# A helical minibinder against an Actinokineospora anti-sigma factor antagonist

Target, the anti-sigma factor antagonist: MNDFNHTVSTDPGRVVVTVEGELDMHTSVEFKQVLMDLVADDTDLLVDLSGLTFVDSSGLSAFIAVHKSTLNHERASLLLARVPPFLNRILAVTGLAAVLPIAGAQANS

Starting binder, 74 residues: PSEKEEELLALIEKQKESVPEFLAGSPDFDEEEFIARYEKIRELLEEIDDEDVRELRQIYKIAYLAFLIEMARQ

Co-folded model of the target and the binder:
């Protein structure tokens, strides 16, 4: 069993999904489904990535897929928060930072 | 910078500019060219034997495979 956990909490006006551990081909399936269900329910979704330690292609694909889903659900949104440095670099190098909405890391206090 | 490094930087910039269009799903967008460009970037990165590109090599492998997964799902 890979080390991955997520917690869902409801804040006023949005749902916060907080993650810990590694996103890979085993753990990303359920994680993606959780987010996709929230998008389908027209949810303003914040994903707190501060506990994320690893992402492979399956994990990155999950973020891409969830973002694409918001394009079909005008009343849903996706915001990535507290993105760890390793993932920020992947997103910047690949150009995904221009597409995936990311909250400012220094504004999270 | 060498000719390979200049070609690599140009391909990377073009690839980054193309990502929003790929995700928008336009029927006019050339997805085959988009994927082929990742393959060229990875090929050039393999040919550059420099410690400074090892991280970039891994990042582009991750991105390439992620976009392939997304294309297969469409």
């Amino acid at each position: 069993m890979n080390d991955f956990n997520h917690t869902v909490s409801t804040d006023p006006g949005r749902v916060v999904v907080t993650v810990e551990g590694e996103l890979d081909m085993h753990t990303s399936v359920e994680f993606k489904q959780v987010l996709m269900d929230l998008v389908a329910d027209d949810t303003d979704l914040l994903v707190d990535l501060s506990g994320l330690t690893f992402v492979d292609s399956s994990g990155l694909s999950a973020f891409i897929a969830v973002h694409k889903s918001t394009l079909n659900h005008e009343r849903a949104s996706l915001l990535l928060a507290r993105v760890p440095p390793f993932l920020n670099r992947i997103l910047a190098v690949t150009g995904l930072a221009a597409v995936l909405p990311i909250a400012g890391a220094q504004a999270n206090s | 910078p060498s000719e390979k490094e200049e070609e690599l930087l140009a391909l990377i910039e073009k690839q980054k500019e193309s990502v929003p269009e790929f995700l928008a799903g336009s029927p006019d967008f050339d997805e085959e060219e988009f994927i082929a460009r990742y393959e060229k970037i990875r090929e050039l990165l393999e040919e550059i034997d420099d410690e400074d590109v090892r991280e970039l090599r891994q990042i582009y492998k991750i991105a390439y495979l992620a976009f392939l997964i997304e294309m297969a799902r469409q």

The site was largely helical. One side comprised target Ser57, Leu60, Ser61, Ile64, Ala65, His67 and Lys68, and the other target Arg89, Ile90, Val93, Thr94, Gly95, Leu96 and Val99. Helix 3 of the starting binder spanned both, from a salt bridge between Glu55 and target Arg89 to a hydrogen bond between Glu70 and target Ser61, with mostly hydrophobic contacts in between. Helix 1 contributed Lys16, Val19, Pro20 and Leu23.

All structures and changes in binding were computed, not determined experimentally. Each design was made from, and compared with, the best design so far. Residues belong to the binder unless marked as the target's.

## The later turns of helix 3

Asparagine in place of Ile62 was predicted to be harmful. Isoleucine had rested against target Leu60, whereas asparagine lay by target Asp56 and Ser57. Leu23 and Ile69 also lost contact with target Lys68 and Ser57, respectively, although Lys16 reached target Val93. Giving up a hydrophobic pairing probably contributed, and Ile62 was retained.

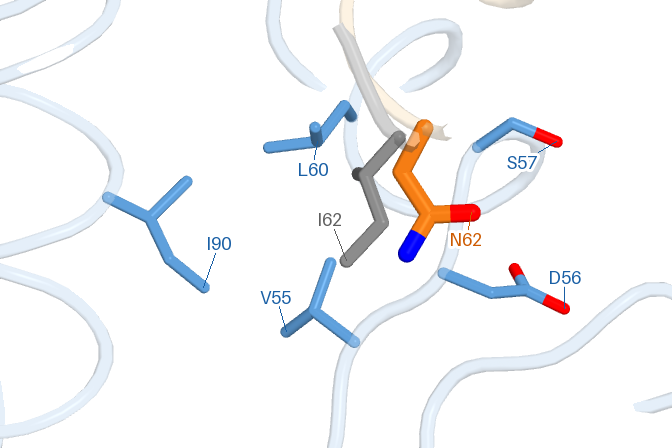
Asparagine (orange) in place of Ile62 (gray), with target Asp56, Ser57 and Leu60 among the residues in blue. Only one of the repeated predictions is pictured each time, with dashes for its possible hydrogen bonds; the description keeps to bonds found in a majority of the models.

With tyrosine in place of Ile62 and leucine in place of Glu70, the modelled interface deteriorated. Position 62 again left target Leu60 for target Asp56. Leu70 stayed against target Ile64 and Ala65 but could not reproduce the glutamate's hydrogen bond to target Ser61, and Phe67 separated from target Leu96. Either swap could have been responsible, and neither was kept.

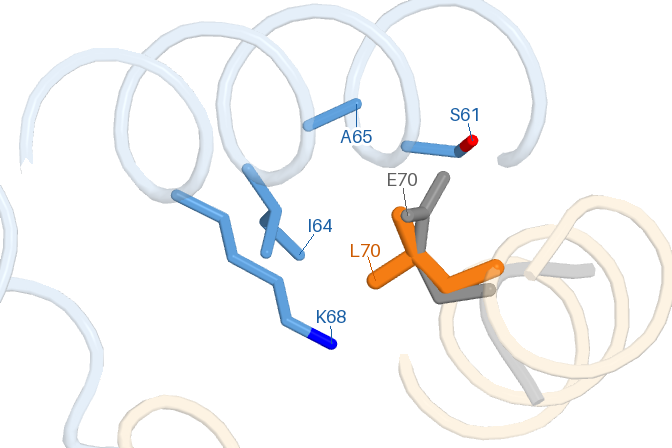
Leucine in place of Glu70, with target Ser61, Ile64, Ala65 and Lys68.

Alanine in place of Arg73 was predicted to boost binding. Arginine had held its positive charge near target Lys32, while alanine made no lasting contact with the target. Relief of electrostatic repulsion is the likely explanation, and it apparently outweighed a lost contact between Phe67 and target Leu96. This became the best design so far.

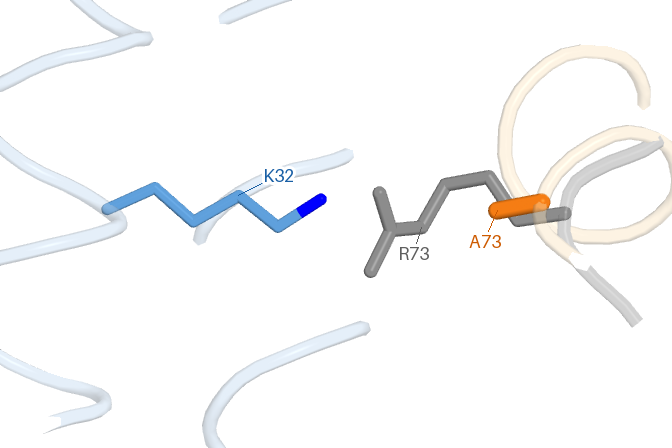
Alanine in place of Arg73, with target Lys32.

## Helix 1 and the margins of the site

Phenylalanine in place of Leu23 was predicted to be advantageous. Leucine had touched target Lys68 and Val99; the ring kept these partners and extended to target Ile64, His67, Leu71 and Leu96. It probably filled this largely nonpolar surface more completely, enough to offset the loss of the hydrogen bond from Glu70 to target Ser61. Phe23 was carried forward with Ala73.

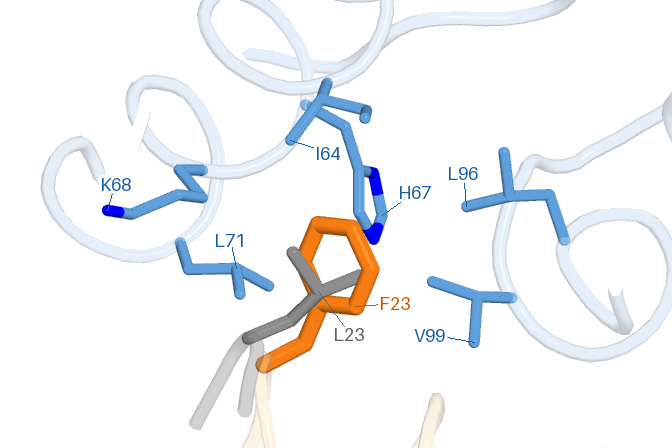
Phenylalanine in place of Leu23, with target Ile64, His67, Lys68, Leu71, Leu96 and Val99.

Glutamine in place of Lys16 was predicted to be tolerated, with no clear gain. Like lysine, it lay against target Gly95, and it added a hydrogen bond to the backbone of target Val93. Such a bond may do little more than replace one made with water. Lys16 stayed.

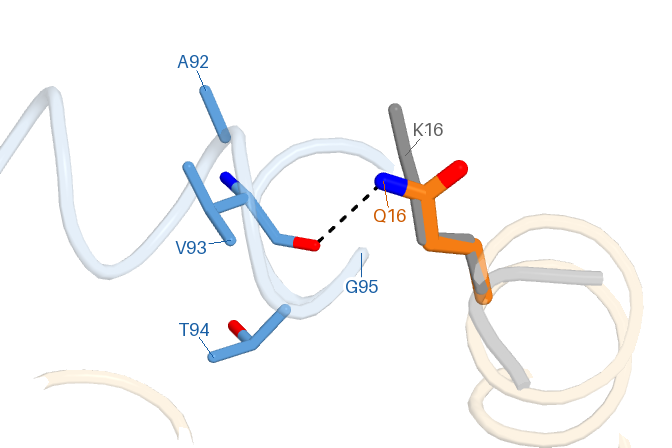
Glutamine in place of Lys16, with target Ala92, Val93, Thr94 and Gly95.

For glycine in place of Leu65, on helix 3, the predicted effect was neutral. The leucine's contact with target Ser57 all but vanished, while the backbone of Ile62 gained a hydrogen bond to that serine. The leucine may have contributed little, or the new bond may have compensated. The swap was not adopted.

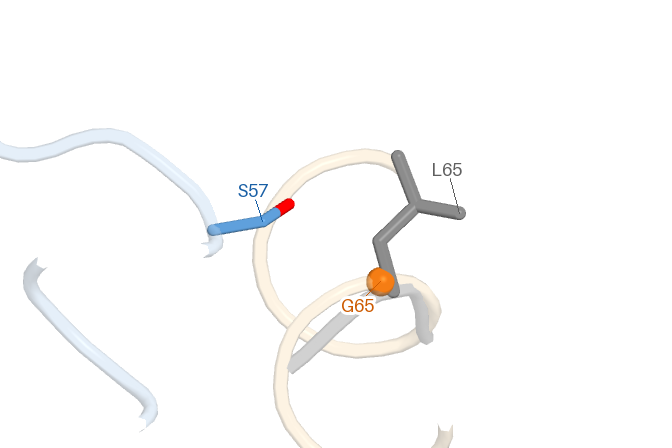
Glycine in place of Leu65, with target Ser57.

Alanine in place of Pro20 was predicted to be harmless. Proline had sat against target Val99, which alanine only grazed, and Glu70 drew away from target Ser61. Neither contact seemed essential, but without an improvement the best design so far kept its proline.

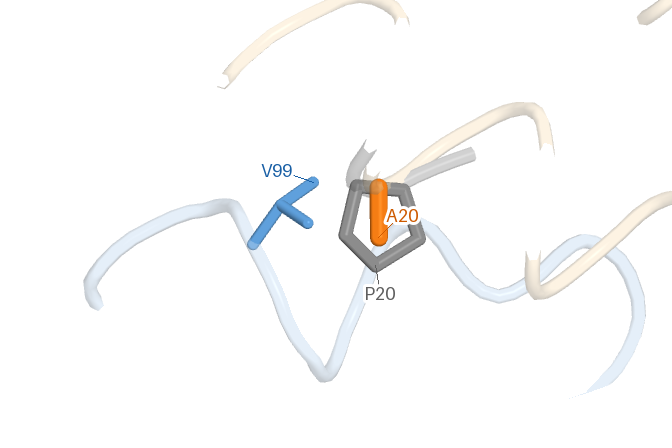
Alanine in place of Pro20, with target Val99.

## The surface around target Val93

Arginine in place of Lys16, together with isoleucine in place of Tyr60, left predicted binding about the same. Arginine kept the contact with target Gly95, reached target Val93 and hydrogen-bonded to the backbone of target Ala92. On helix 3, isoleucine gave up the tyrosine's hydrogen bond to the backbone of target Val93 and most of its packing there, while Ile59 gained contact with target Arg89. Gains and losses may have cancelled, and neither swap was retained.

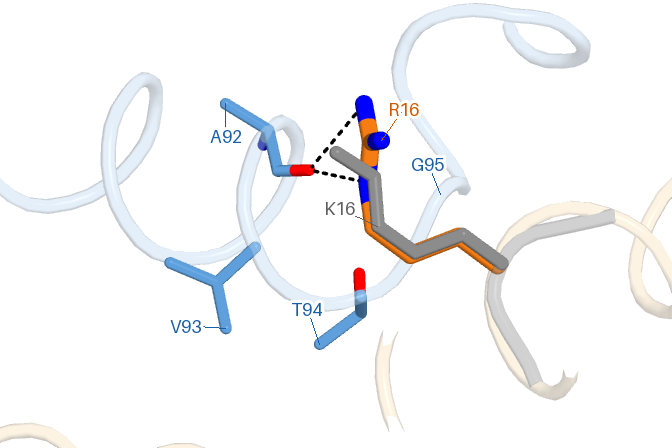
Arginine in place of Lys16, with target Ala92, Val93, Thr94 and Gly95.

Methionine in place of Ile59, on helix 3, was predicted to be severely damaging. It met target Ile90 and Val93, as isoleucine had, and also target Arg89, against which Glu55 no longer packed. Phe67 regained target Leu96. These contacts do not readily explain so large a decline, though a flexible, unbranched chain may fit here less snugly than a compact, branched one. Ile59 remained.

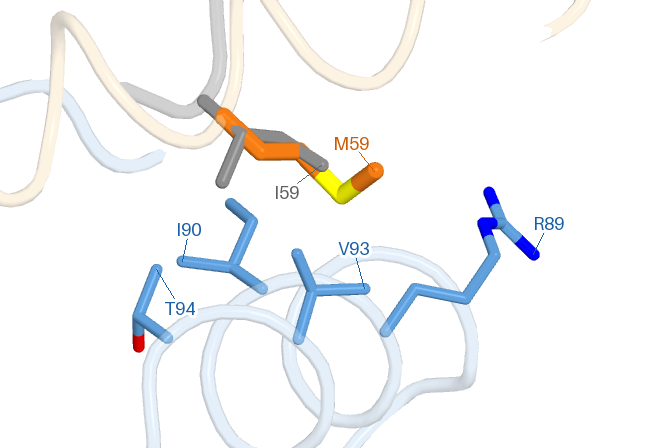
Methionine in place of Ile59, with target Arg89, Ile90, Val93 and Thr94.

## Helices 1 and 3 around target Ile64 and Leu96

With leucine in place of Val19 and phenylalanine in place of Ala66, the modelled interface deteriorated sharply. Leu19 added target Val99 to the valine's partners, target Gly95 and Leu96. Ala66 had nestled against target Ser57, Leu60 and Ser61, and the ring reached further, to target Ile64 and Leu96. Despite new hydrogen bonds from Lys16 and Glu70, Phe23 lost target His67 and Leu71, and Pro20 lost target Val99. The added bulk may have displaced helix 1, although the swaps were not examined separately. Both were discarded.

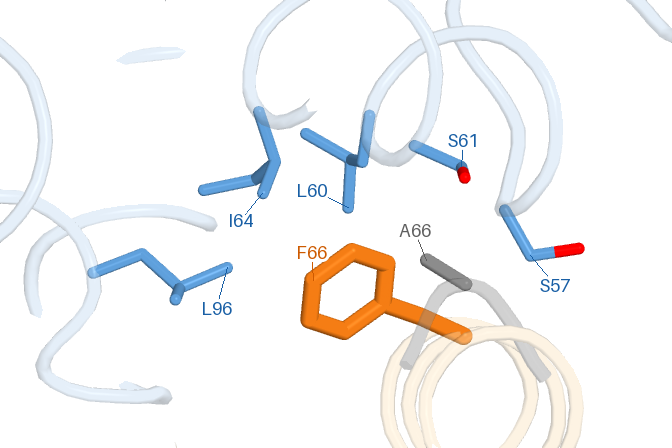
Phenylalanine in place of Ala66, with target Ser57, Leu60, Ser61, Ile64 and Leu96.

Tyrosine in place of Phe23 was predicted to diminish binding. The ring kept most of its neighbours and its hydroxyl bonded to the backbone of target Ile64, but contact with target Leu96 disappeared. Accommodating a polar group in these hydrophobic surroundings probably cost more than the hydrogen bond returned. Phenylalanine was kept.

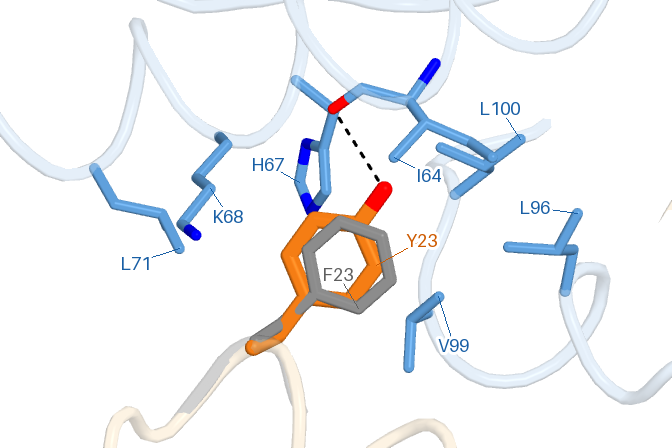
Tyrosine in place of Phe23, with target residues including Ile64, His67, Leu71 and Leu96.

The predicted effect of leucine in place of Phe67 was strongly negative. From helix 3, phenylalanine had pressed against target Ile64, which leucine scarcely reached. Phe23 also parted from target His67 and Leu71, although Glu70 recovered its hydrogen bond to target Ser61. The ring at position 67 may therefore both cover target Ile64 and help to position Phe23. The swap was rejected.

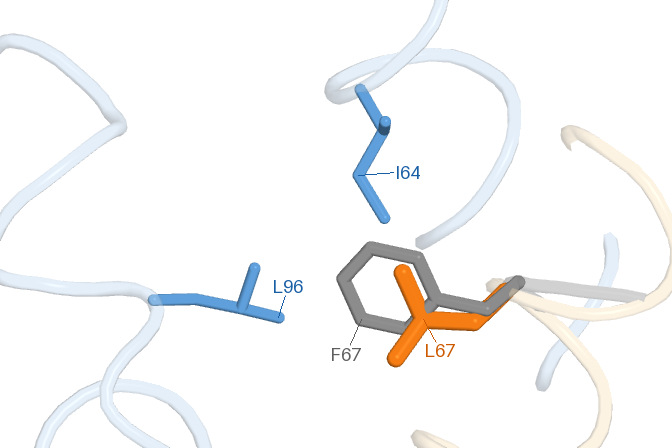
Leucine in place of Phe67, with target Ile64 and Leu96.

Histidine in place of Ala66 was predicted to be very harmful. It hydrogen-bonded to target Ser57 but abandoned the alanine's contacts with target Leu60 and Ser61. Further away, Val19 lost target Leu96, Ile62 lost target Leu60, and Tyr60 lost its hydrogen bond to the backbone of target Val93. Such scattered losses suggest that the larger side chain wedged the surfaces apart. Ala66 stayed.

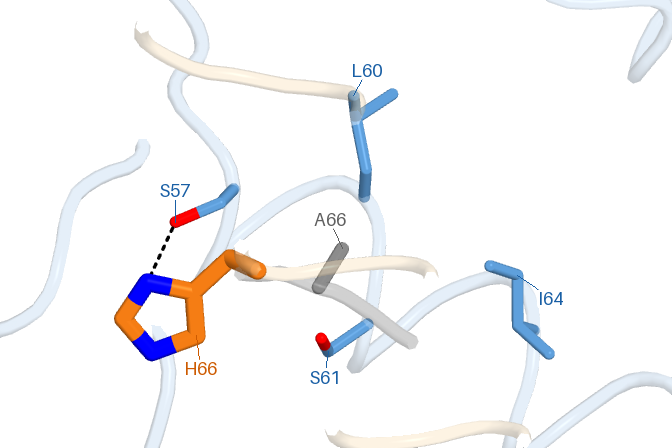
Histidine in place of Ala66, with target Ser57, Leu60, Ser61 and Ile64.

Glutamine in place of Glu70 was predicted to be tolerated. It lay against target Ile64 and Ala65, as glutamate had, while target Ser61, previously touched by the glutamate, formed hydrogen bonds with the binder backbone at positions 66 and 70. The negative charge seemed dispensable in this setting, but removing it brought no clear benefit and Glu70 remained.

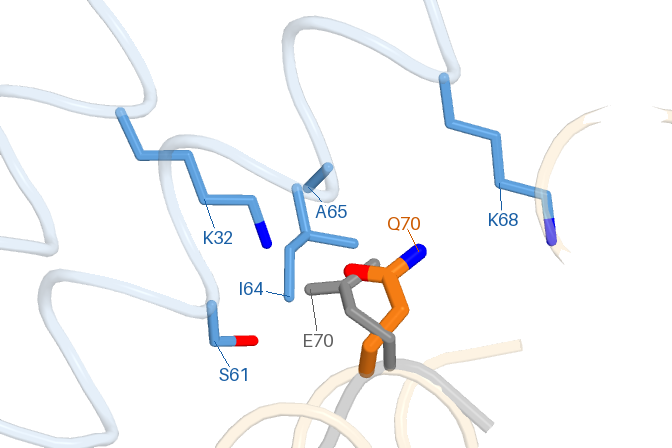
Glutamine in place of Glu70, with target Lys32, Ser61, Ile64, Ala65 and Lys68.

With tyrosine in place of Phe22 and valine in place of Arg57, the modelled interface improved. On helix 1, tyrosine preserved the ring's contact with target Lys68 and added a hydrogen bond to it. Position 57, on helix 3, had no persistent target partner before or after. Tyr38 of helix 2 now met target Thr94 and hydrogen-bonded to its backbone, and Val19 reached target Val99, while Lys16 left target Gly95 and Glu70 left target Ser61. The new bonds plausibly helped, but an indirect effect of Val57 could not be excluded. Both swaps were carried forward.

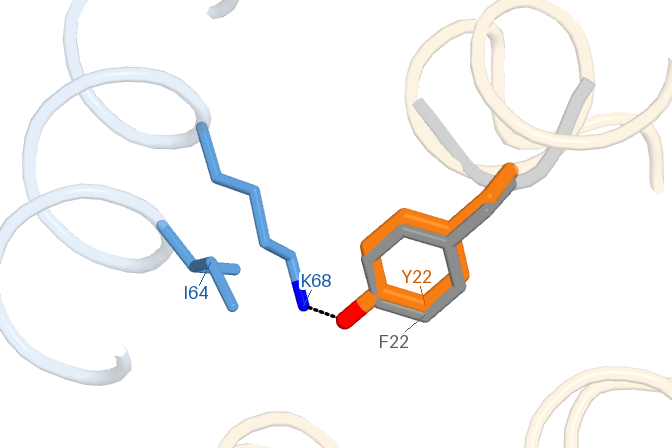
Tyrosine in place of Phe22, with target Ile64 and Lys68.

Isoleucine in place of Val19, combined with serine in place of Ala66, was predicted to diminish binding greatly. Position 19 still touched target Gly95, Leu96 and Val99, and position 66 still touched target Ser57, Leu60 and Ser61. However, Tyr22 no longer rested on target Lys68, nor Ile62 on target Leu60. These modest changes do not fully explain the decline. Slightly greater bulk at either position, or burial of the serine hydroxyl, may have disturbed a close fit. Neither swap was kept.

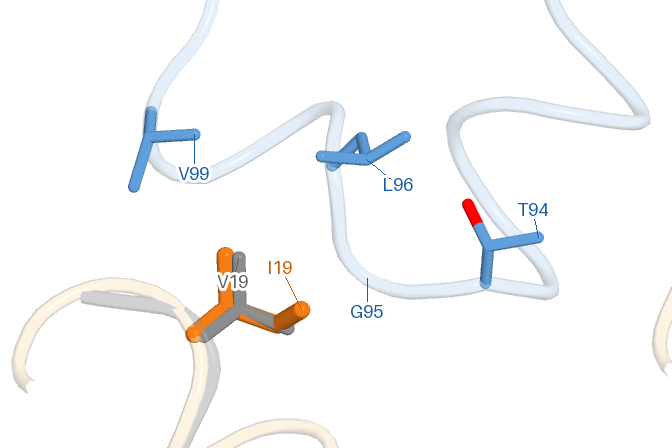
Isoleucine in place of Val19, with target Thr94, Gly95, Leu96 and Val99.

## The whole interface

The best design overall carried tyrosine in place of Phe22, phenylalanine in place of Leu23, valine in place of Arg57 and alanine in place of Arg73. Its interface was modelled with confidence and predicted to be far better than the starting one.

Final binder: PSEKEEELLALIEKQKESVPEYFAGSPDFDEEEFIARYEKIRELLEEIDDEDVRELVQIYKIAYLAFLIEMAAQ

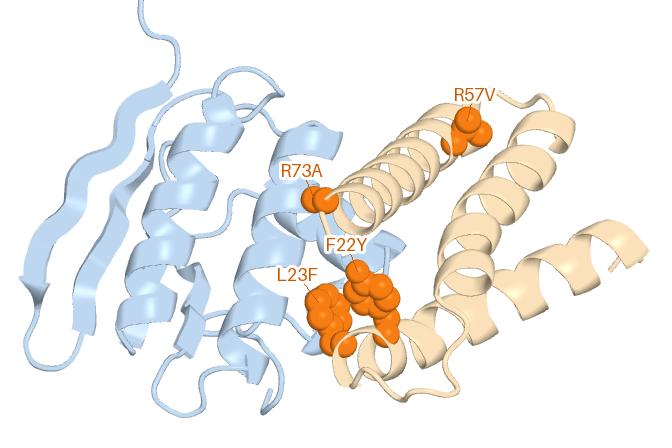
The final complex, with the target in pale blue, the binder in pale orange and side chains that differ from the start as orange spheres.

Against this target, the predictions favored a closely fitted hydrophobic centre: phenylalanine at binder positions 23 and 67 over target Ile64 and Leu96, isoleucine at 59 against target Ile90 and Val93, and isoleucine at 62 against target Leu60. They favored a small alanine at 66 and retained valine at 19, although that valine was never varied alone. Around this centre, the preferred model had hydrogen bonds from Tyr22 to target Lys68 and from Tyr38 and Tyr60 to the target backbone, with salt bridges from Glu55 and Glu70 to target Arg89 and Lys68, respectively. Positions 16, 20, 65 and 70 accepted the single swaps tried.

The predictions argued against a positive charge at 73 near target Lys32, extra bulk at 66, a hydroxyl on the ring at 23, methionine at 59, asparagine at 62 and leucine at 67. New hydrogen bonds were not enough to rescue designs that disturbed the hydrophobic fit.